# Antibody mutations against an S4 domain-containing protein

This site asks an antibody to cover acidic, basic and hydrophobic side chains on a surface made largely of loops. Any charge or backbone polar group it buries needs a partner to replace the water it displaces. The target is an S4 domain-containing protein from Gammaproteobacteria. All structures here are modeled, and every effect on binding is a prediction drawn from them.

Target sequence: MTQEINLKSEISATHTGLRLDQALAELFPDYSRTRIKEWILDGKVSVDGTVVNKPREKVLESQEIEV

Starting antibody Fv: VH: QVQLQESGPGLVKPSETLSLTCTVSGGSDDDGAYYWGWIRQPPGKGLEWIGSIYYTGKAHYNPSLKSRVTISVDTSKNQFSLKMNSMTAADTAVYYCARVEVLYSSDNPPRGYLAFAYWGQGTLVTVSS VL: QSALTQPPSVSGAPGQRVAISCTGSSADNVDLDRLHWYQQLPRTAPKLLIYGNNNRPSGVPDRFSGSQSGTSASLVITGLQPEDEADYFCQSSGKSNKYYVFGTGTKVTVL

The two are predicted to dock like this:
């Protein structure tokens, strides 16, 4: 059996302007900001279907984030 | 300091396609990680948002125009473009490009807002019979 | 058709207070909690004046302020100056956050 983590969320107005790593840590509180930053740097996070590997990139409302 | 400049034809014939380009210069070193918008204004009338695009290519459009509008981005040239099909006299307007900024409140914690903070000078497009 | 309605014009003498309303309806699904205001001087591009109902960008005089209550918001200009003669537009997003709506516009005349 394969274990996979598939996380998906849409950015709300209340998260607009946060860094990508901070926004993901708030959306997925079971995971540390360090673990999330590693995912971003490893190219495992996409914004509207395009990989974003910069933890400091700001997220904007209506964007779809997927891990 | 960022500057935006619209370019394209000032005259379009009815039923033809408008093609405009917005060139971005100055200030922006972050790969265009902003929403970029097109807004138009018929002479003597109000502002109408046409659509916006993120550097990833994700676009959102005014539902009333969506069937005939395409916005695209070329991050290697710091440009984004508007294509609008089937032009009519009703499409005569000044066309603006603009950059959407995240602006923060003075609240604690601060709240982020998306607003059109930088605008081009506008270009008049006339659709002439 | 805009889902945000403004009076077509308001006027005041120099030094007076004017207010510009921006009214949406719940049926139009516009978000009045995140309303922005733009000033457009004659033959120029719009300029951001107020964001998020009540925040001023750097360089905007404090005689400009905004408020929001229920389905209506207002831009208030106190101490009206001749250079404030312009068109003013409110702007918000639809509740889906995927499109923007500008108000119908208000011409301010300084008497």
């Amino acid at each position: 059996m394969t274990q996979e983590i598939n996380l998906k969320s849409e950015i709300s107005a209340t998260h607009t302007g946060l860094r990508l790593d901070q926004a993901l840590a708030e959306l997925f509180p079971d995971y540390s900001r360090t673990r999330i930053k590693e995912w971003i740097l490893d190219g495992k996070v996409s914004v509207d279907g395009t990989v974003v590997n910069k933890p400091r990139e700001k997220v904007l409302e209506s964007q779809e984030i997927e891990v | 300091q960022v500057q935006l400049q619209e370019s394209g034809p000032g005259l379009v014939k009815p039923s033809e396609t408008l093609s405009l380009t917005c060139t971005v210069s100055g200030g922006s070193d972050d790969d265009g990680a902003y929403y970029w918008g097109w807004i138009r204004q018929p002479p003597g009338k109000g502002l109408e948002w046409i659509g916006s695009i993120y550097y990833t290519g994700k676009a959102h459009y005014n539902p009333s125009l969506k069937s005939r509008v395409t916005i695209s981005v070329d991050t290697s040239k710091n440009q984004f473009s508007l294509k609008m099909n089937s032009m009519t006299a009703a499409d005569t307007a000044v066309y603006y490009c603009a950059r959407v900024e995240v602006l923060y409140s003075s609240d604690n914690p601060p709240r982020g807002y998306l607003a059109f903070a930088y605008w081009g000078q506008g270009t008049l497009v006339t659709v002439s019979s | 058709q805009s889902a945000l309605t403004q009076p077509p014009s308001v006027s005041g003498a120099p030094g007076q207070r004017v207010a510009i309303s921006c009214t949406g309806s719940s049926a139009d699904n516009v978000d009045l909690d995140r309303l922005h205001w733009y000033q457009q001087l004659p033959r120029t591009a719009p300029k951001l004046l107020i964001y998020g109902n009540n925040n001023r960008p750097s360089g905007v005089p404090d005689r400009f302020s905004g408020s929001q209550s229920g389905t209506s918001a207002s831009l208030v200009i106190t101490g009206l100056q001749p250079e404030d003669e312009a068109d003013y537009f409110c702007q918000s997003s639809g509740k889906s956050n995927k499109y923007y709506v500008f108000g119908t516009g208000t011409k301010v005349t300084v008497l």

Numbering runs sequentially along each chain. Residues labeled heavy or light are the antibody's, and all others are the target's. Each design is built on the incumbent, the best design so far, and compared with it.

## Heavy L114->P

Heavy L114->P is predicted to diminish binding. The leucine, in CDR-H3, rests against T16, L60 and E61, whereas the proline design cannot be placed reliably on the target. Proline probably sacrifices hydrophobic reach and constrains the loop.

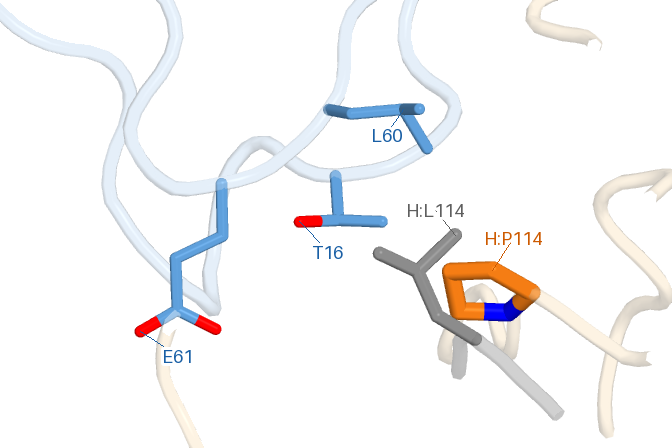
Heavy L114->P beside T16, L60 and E61, with the old side chain gray, the new one orange and the target's residues blue. Each close-up shows one of several predicted models, with close polar atoms joined by dashes; only those that persist from model to model count as bonds in the text.

## Heavy D31->Y/G112->S

Computed binding goes down sharply with heavy D31->Y/G112->S. Heavy D31, in CDR-H1, forms a salt bridge with K54, and heavy G112, in CDR-H3, only grazes A13 and T16. The new pose is uncertain, and either the missing charge or the added side chain at heavy 112 could be responsible.

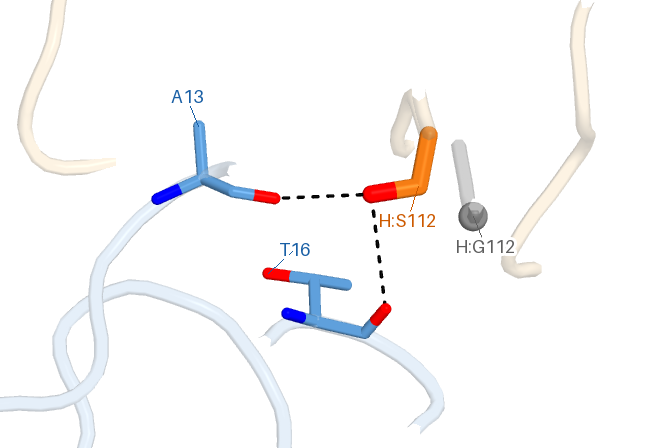
Heavy G112->S near A13 and T16.

## Light N97->Y

Light N97->Y is predicted to be beneficial. This CDR-L3 position keeps its packing against E61, extends it to A13 and gains a backbone hydrogen bond to S62. The broader ring plausibly covers more surface and steadies the loop. This design becomes the incumbent.

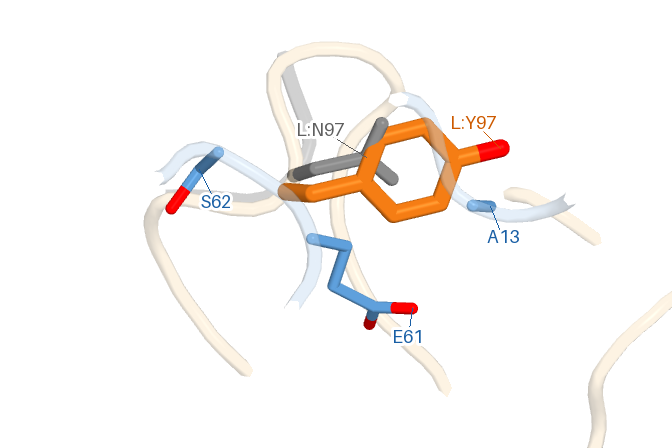
Light N97->Y with A13, E61 and S62.

## Heavy Y35->N/L114->R

The calculation strongly disfavors heavy Y35->N/L114->R and yields no dependable pose. Heavy Y35, in CDR-H1, and heavy L114 both lie against L60. Polar replacements likely suit that leucine poorly, though their separate effects are unknown.

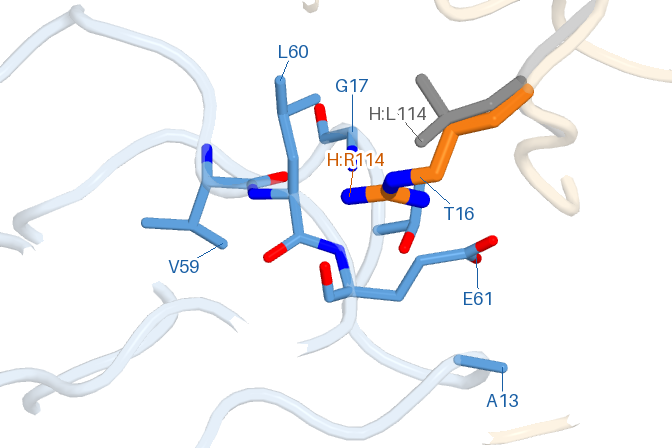
Heavy L114->R laid onto the earlier design's pose, near T16, L60 and E61.

## Heavy H60->R/P110->G

Heavy H60->R/P110->G is predicted to boost binding. In CDR-H2, the histidine hardly reaches S62, while the longer arginine hydrogen-bonds to its side chain and backbone. In CDR-H3, the proline has no lasting contact, while glycine pairs backbone to backbone with L18, perhaps using the amide hydrogen that proline lacks.

Heavy R111 also gains a hydrogen bond to the T14 backbone, heavy A33 meets K58, and heavy V102 touches T16 as heavy L114 leaves it. Neither mutation can be credited alone, and both enter the incumbent.

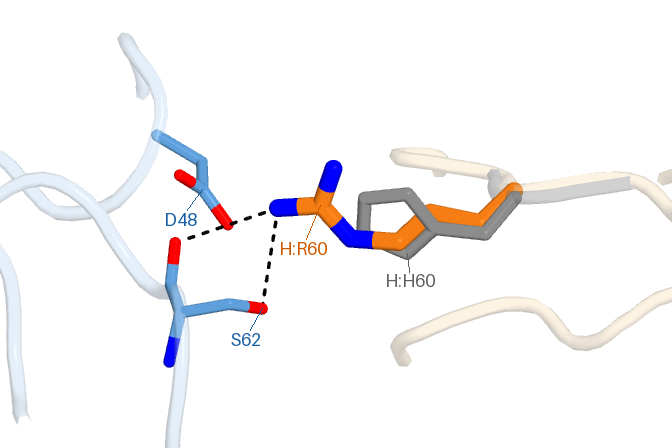
Heavy H60->R with D48 and S62.

## Heavy D29->I

Heavy D29->I is predicted to be deleterious. Neither residue at this CDR-H1 position holds a contact with the target, so any effect is presumably indirect. Heavy A33 loses its packing on K58 while heavy Y54 gains a hydrogen bond to Q63, an exchange that does not clearly explain the result.

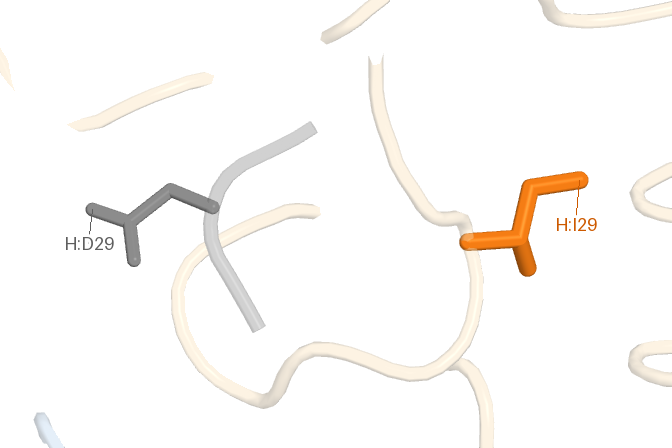
Heavy D29->I with the old binder laid onto the new pose and no target residue close enough to draw.

## Light R34->T

With light R34->T, computed binding goes down. The CDR-L1 arginine lies against A13 and hydrogen-bonds to its backbone, and threonine appears too short to do either. Heavy R111 shifts its hydrogen bond from the T14 backbone to that of A13, and both it and heavy G110 lose hold of L18. Light R34 may therefore help keep CDR-H3 in register.

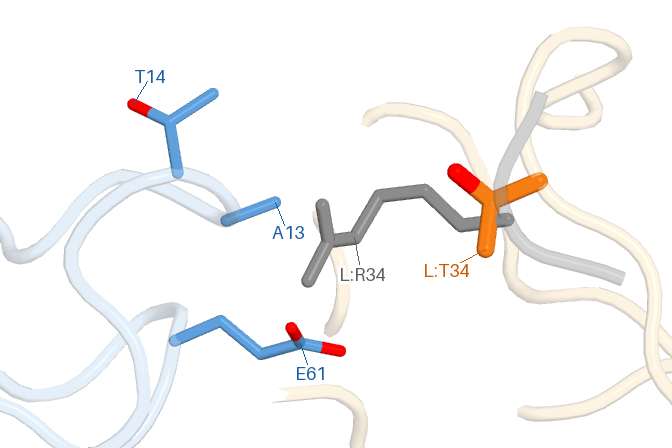
Light R34->T near A13, T14 and E61.

## Heavy Y55->S

Heavy Y55->S is predicted to be severely damaging. The CDR-H2 tyrosine both packs against E57 and hydrogen-bonds to it. Serine keeps a hydroxyl but makes no stable contact, suggesting that the ring supplies needed reach and surface. Heavy A33 also loses K58.

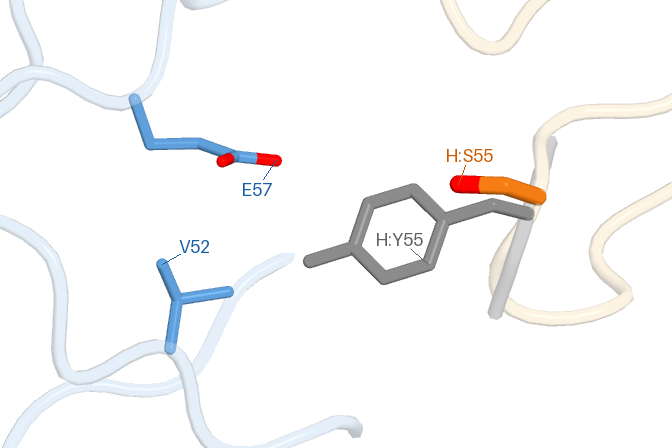
Heavy Y55->S near V52 and E57.

## Heavy G112->I

Computed binding falls steeply with heavy G112->I. In the incumbent, the glycine backbone hydrogen-bonds to that of T16, while the isoleucine design has no reliable pose. So close an approach probably leaves no room for a side chain, consistent with the earlier design carrying serine here.

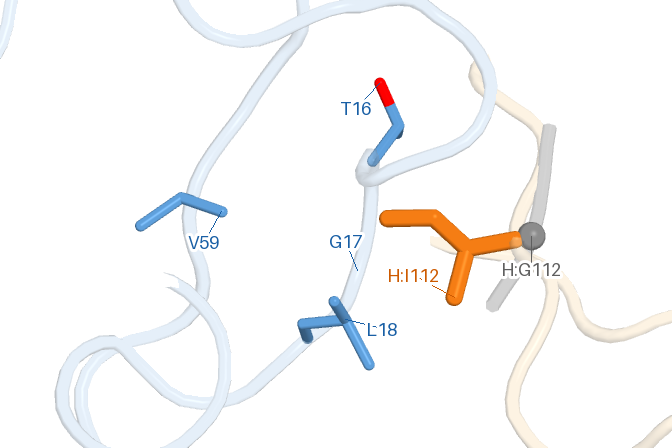
Heavy G112->I laid onto the earlier design's pose, near T16, G17, L18 and V59.

## Heavy L114->V

Heavy L114->V is disfavored by the calculation. Both residues pack against E61, so the contacts do not explain the difference. Leucine's length and shape may simply fit better, as the proline design also suggests.

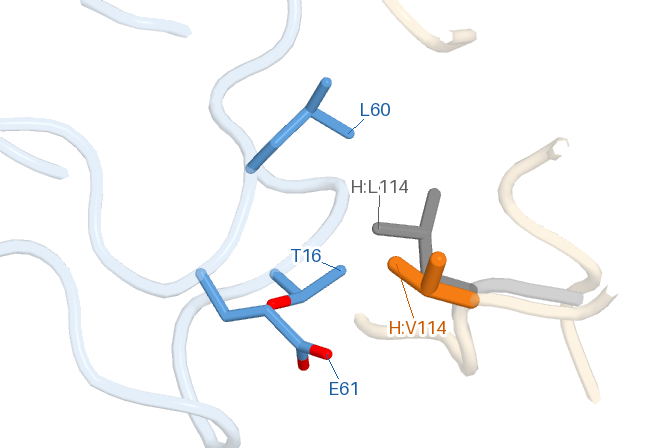
Heavy L114->V with T16, L60 and E61.

## Light S96->I

Light S96->I is predicted to diminish binding. The CDR-L3 serine brushes E10 and S62, and isoleucine brushes only E10. Heavy Y35 gains hydrogen bonds to S62 and the E61 backbone, and heavy Y54 to Q63. These gains leave the decline unexplained, and show that added hydrogen bonds need not raise predicted affinity.

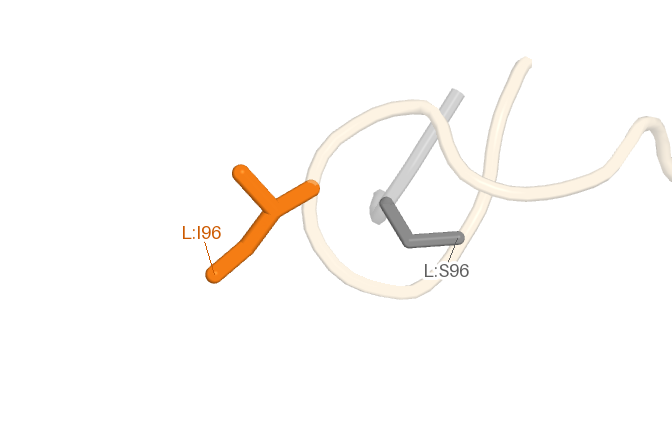
Light S96->I, with no target residue near enough to draw.

## Heavy Y54->H/G112->F

Heavy Y54->H/G112->F is predicted to be highly deleterious. The CDR-H2 tyrosine hydrogen-bonds to E57 and leans on L60, and the glycine pairs with the T16 backbone. The new design has no trustworthy pose. Crowding by phenylalanine would match the isoleucine result, but the histidine's share is unknown.

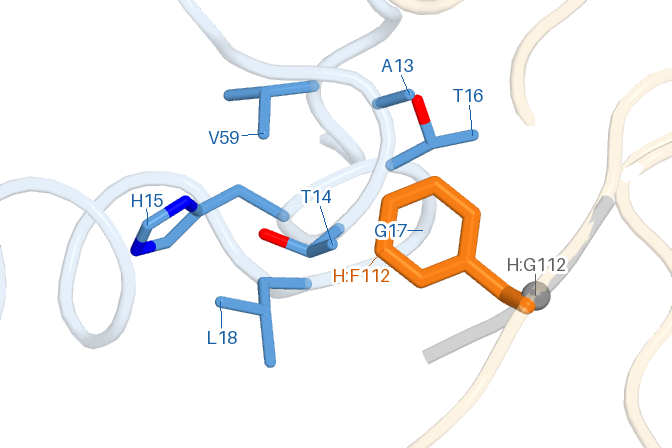
Heavy G112->F laid onto the earlier design's pose, near A13 through L18 and V59.

## Heavy Y55->D/R60->K

Computed binding goes far down for heavy Y55->D/R60->K, and the pose becomes uncertain. Aspartate removes the ring that engages E57 and may repel that glutamate. Lysine keeps the positive charge but lacks the guanidinium group with which arginine can bridge the S62 side chain and backbone. Either could contribute.

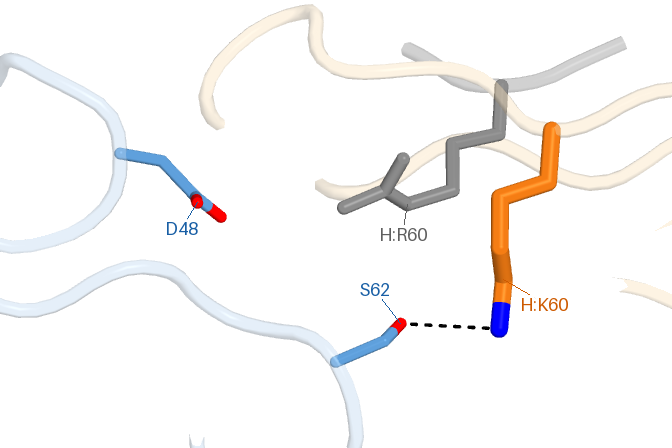
Heavy R60->K with D48 and S62.

## Heavy Y104->W

The calculation heavily disfavors heavy Y104->W. Both rings at this CDR-H3 position lie on G17, but tryptophan loses tyrosine's hydrogen bonds to K58 and the G17 backbone. Heavy G110 and heavy R111 also release L18, and the latter's bond to T14 disappears. The bulkier ring, lacking a hydroxyl, seems to unseat the loop.

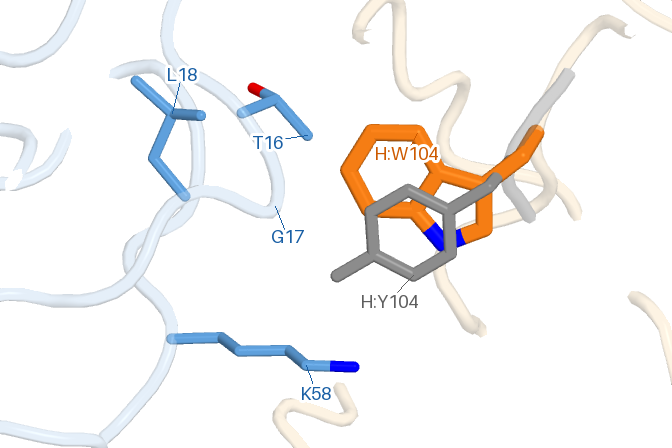
Heavy Y104->W with T16, G17, L18 and K58.

## Heavy G110->Y

Heavy G110->Y is predicted to be neutral. The backbone hydrogen bond with L18 survives and the ring adds no contact, suggesting that this position works through its main chain and does not require glycine. The incumbent stays as it is.

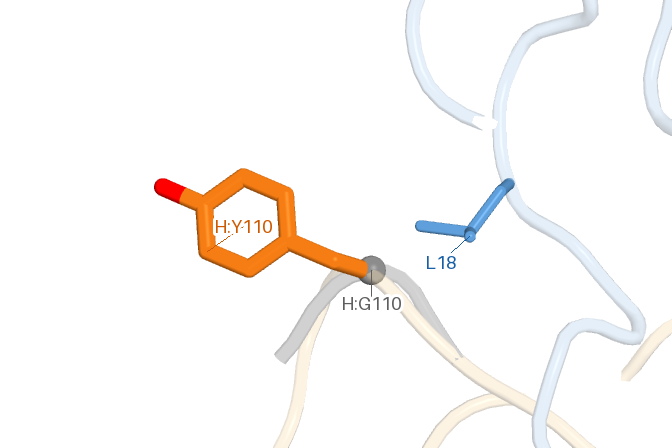
Heavy G110->Y beside L18.

## Heavy Y54->R

Heavy Y54->R is predicted to be advantageous. Tyrosine's hydrogen bond to E57 and packing on L60 give way to a salt bridge with E57, and heavy D31 gains a backbone-to-backbone hydrogen bond with K58. Pairing the glutamate's charge apparently outweighs the lost packing. The mutation joins the incumbent.

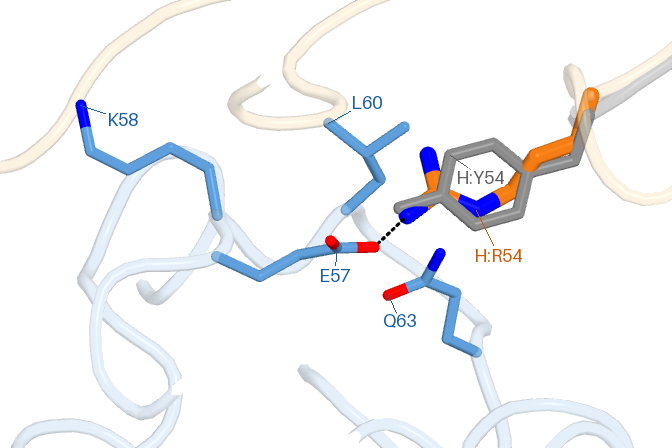
Heavy Y54->R with E57, K58, L60 and Q63.

## Heavy D30->N/Y55->R

Computed binding goes down with heavy D30->N/Y55->R. In CDR-H1, the aspartate has no persistent contact and asparagine only skims K58. Arginine at heavy 55 forms a salt bridge with E57 but loses tyrosine's packing. With heavy R54 already serving that glutamate, another cation may add little, though the two mutations are not separated.

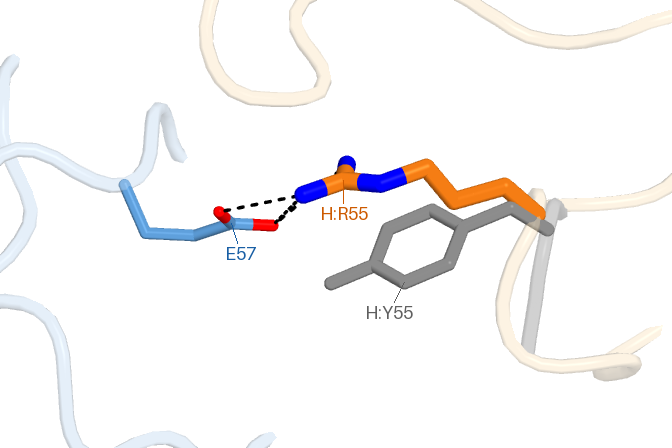
Heavy Y55->R beside E57.

## The resulting antibody

The best design overall carries light N97->Y and heavy Y54->R/H60->R/P110->G. Its predicted binding is much stronger than the starting antibody's, and its modeled interface is moderately confident.

Final sequence: VH: QVQLQESGPGLVKPSETLSLTCTVSGGSDDDGAYYWGWIRQPPGKGLEWIGSIRYTGKARYNPSLKSRVTISVDTSKNQFSLKMNSMTAADTAVYYCARVEVLYSSDNPGRGYLAFAYWGQGTLVTVSS VL: QSALTQPPSVSGAPGQRVAISCTGSSADNVDLDRLHWYQQLPRTAPKLLIYGNNNRPSGVPDRFSGSQSGTSASLVITGLQPEDEADYFCQSSGKSYKYYVFGTGTKVTVL

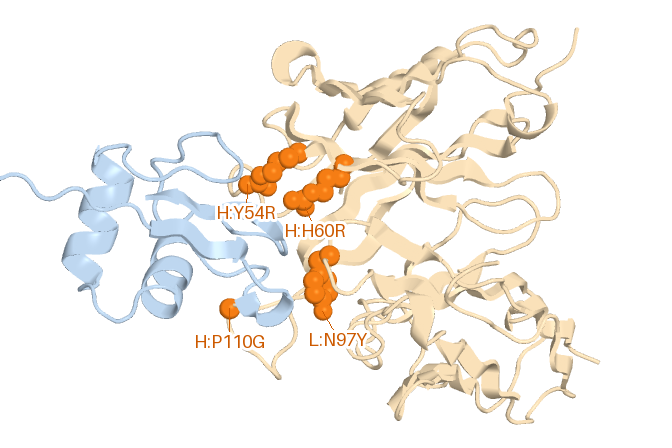
The whole final complex, with the target pale blue, the binder pale orange and side chains that differ from the start as orange spheres.

## What this target wants

The predictions favor a CDR-H3 that lies close along the backbone from T14 to L18. That means glycine at heavy 112 and tyrosine at heavy 104, bridging G17 and K58. Heavy 110 accepts glycine or tyrosine. Heavy R111 binds the T14 backbone and, in the final model, pairs with E26, while light R34 holds A13.

At E57, the calculation prefers arginine at heavy 54 beside tyrosine at heavy 55. Heavy R60 engages S62 and, in the final model, D48, and heavy D31 pairs with K58, although neither is tested alone. Packing around L60, E61 and A13 comes from heavy Y35, heavy L114 and light Y97.

The predictions argue against side chains at heavy 112, tryptophan at heavy 104, shortening light R34, and replacing heavy Y55 or heavy L114. Isoleucine at heavy 29 or light 96 is also disfavored, even though these positions have little or no contact with the target.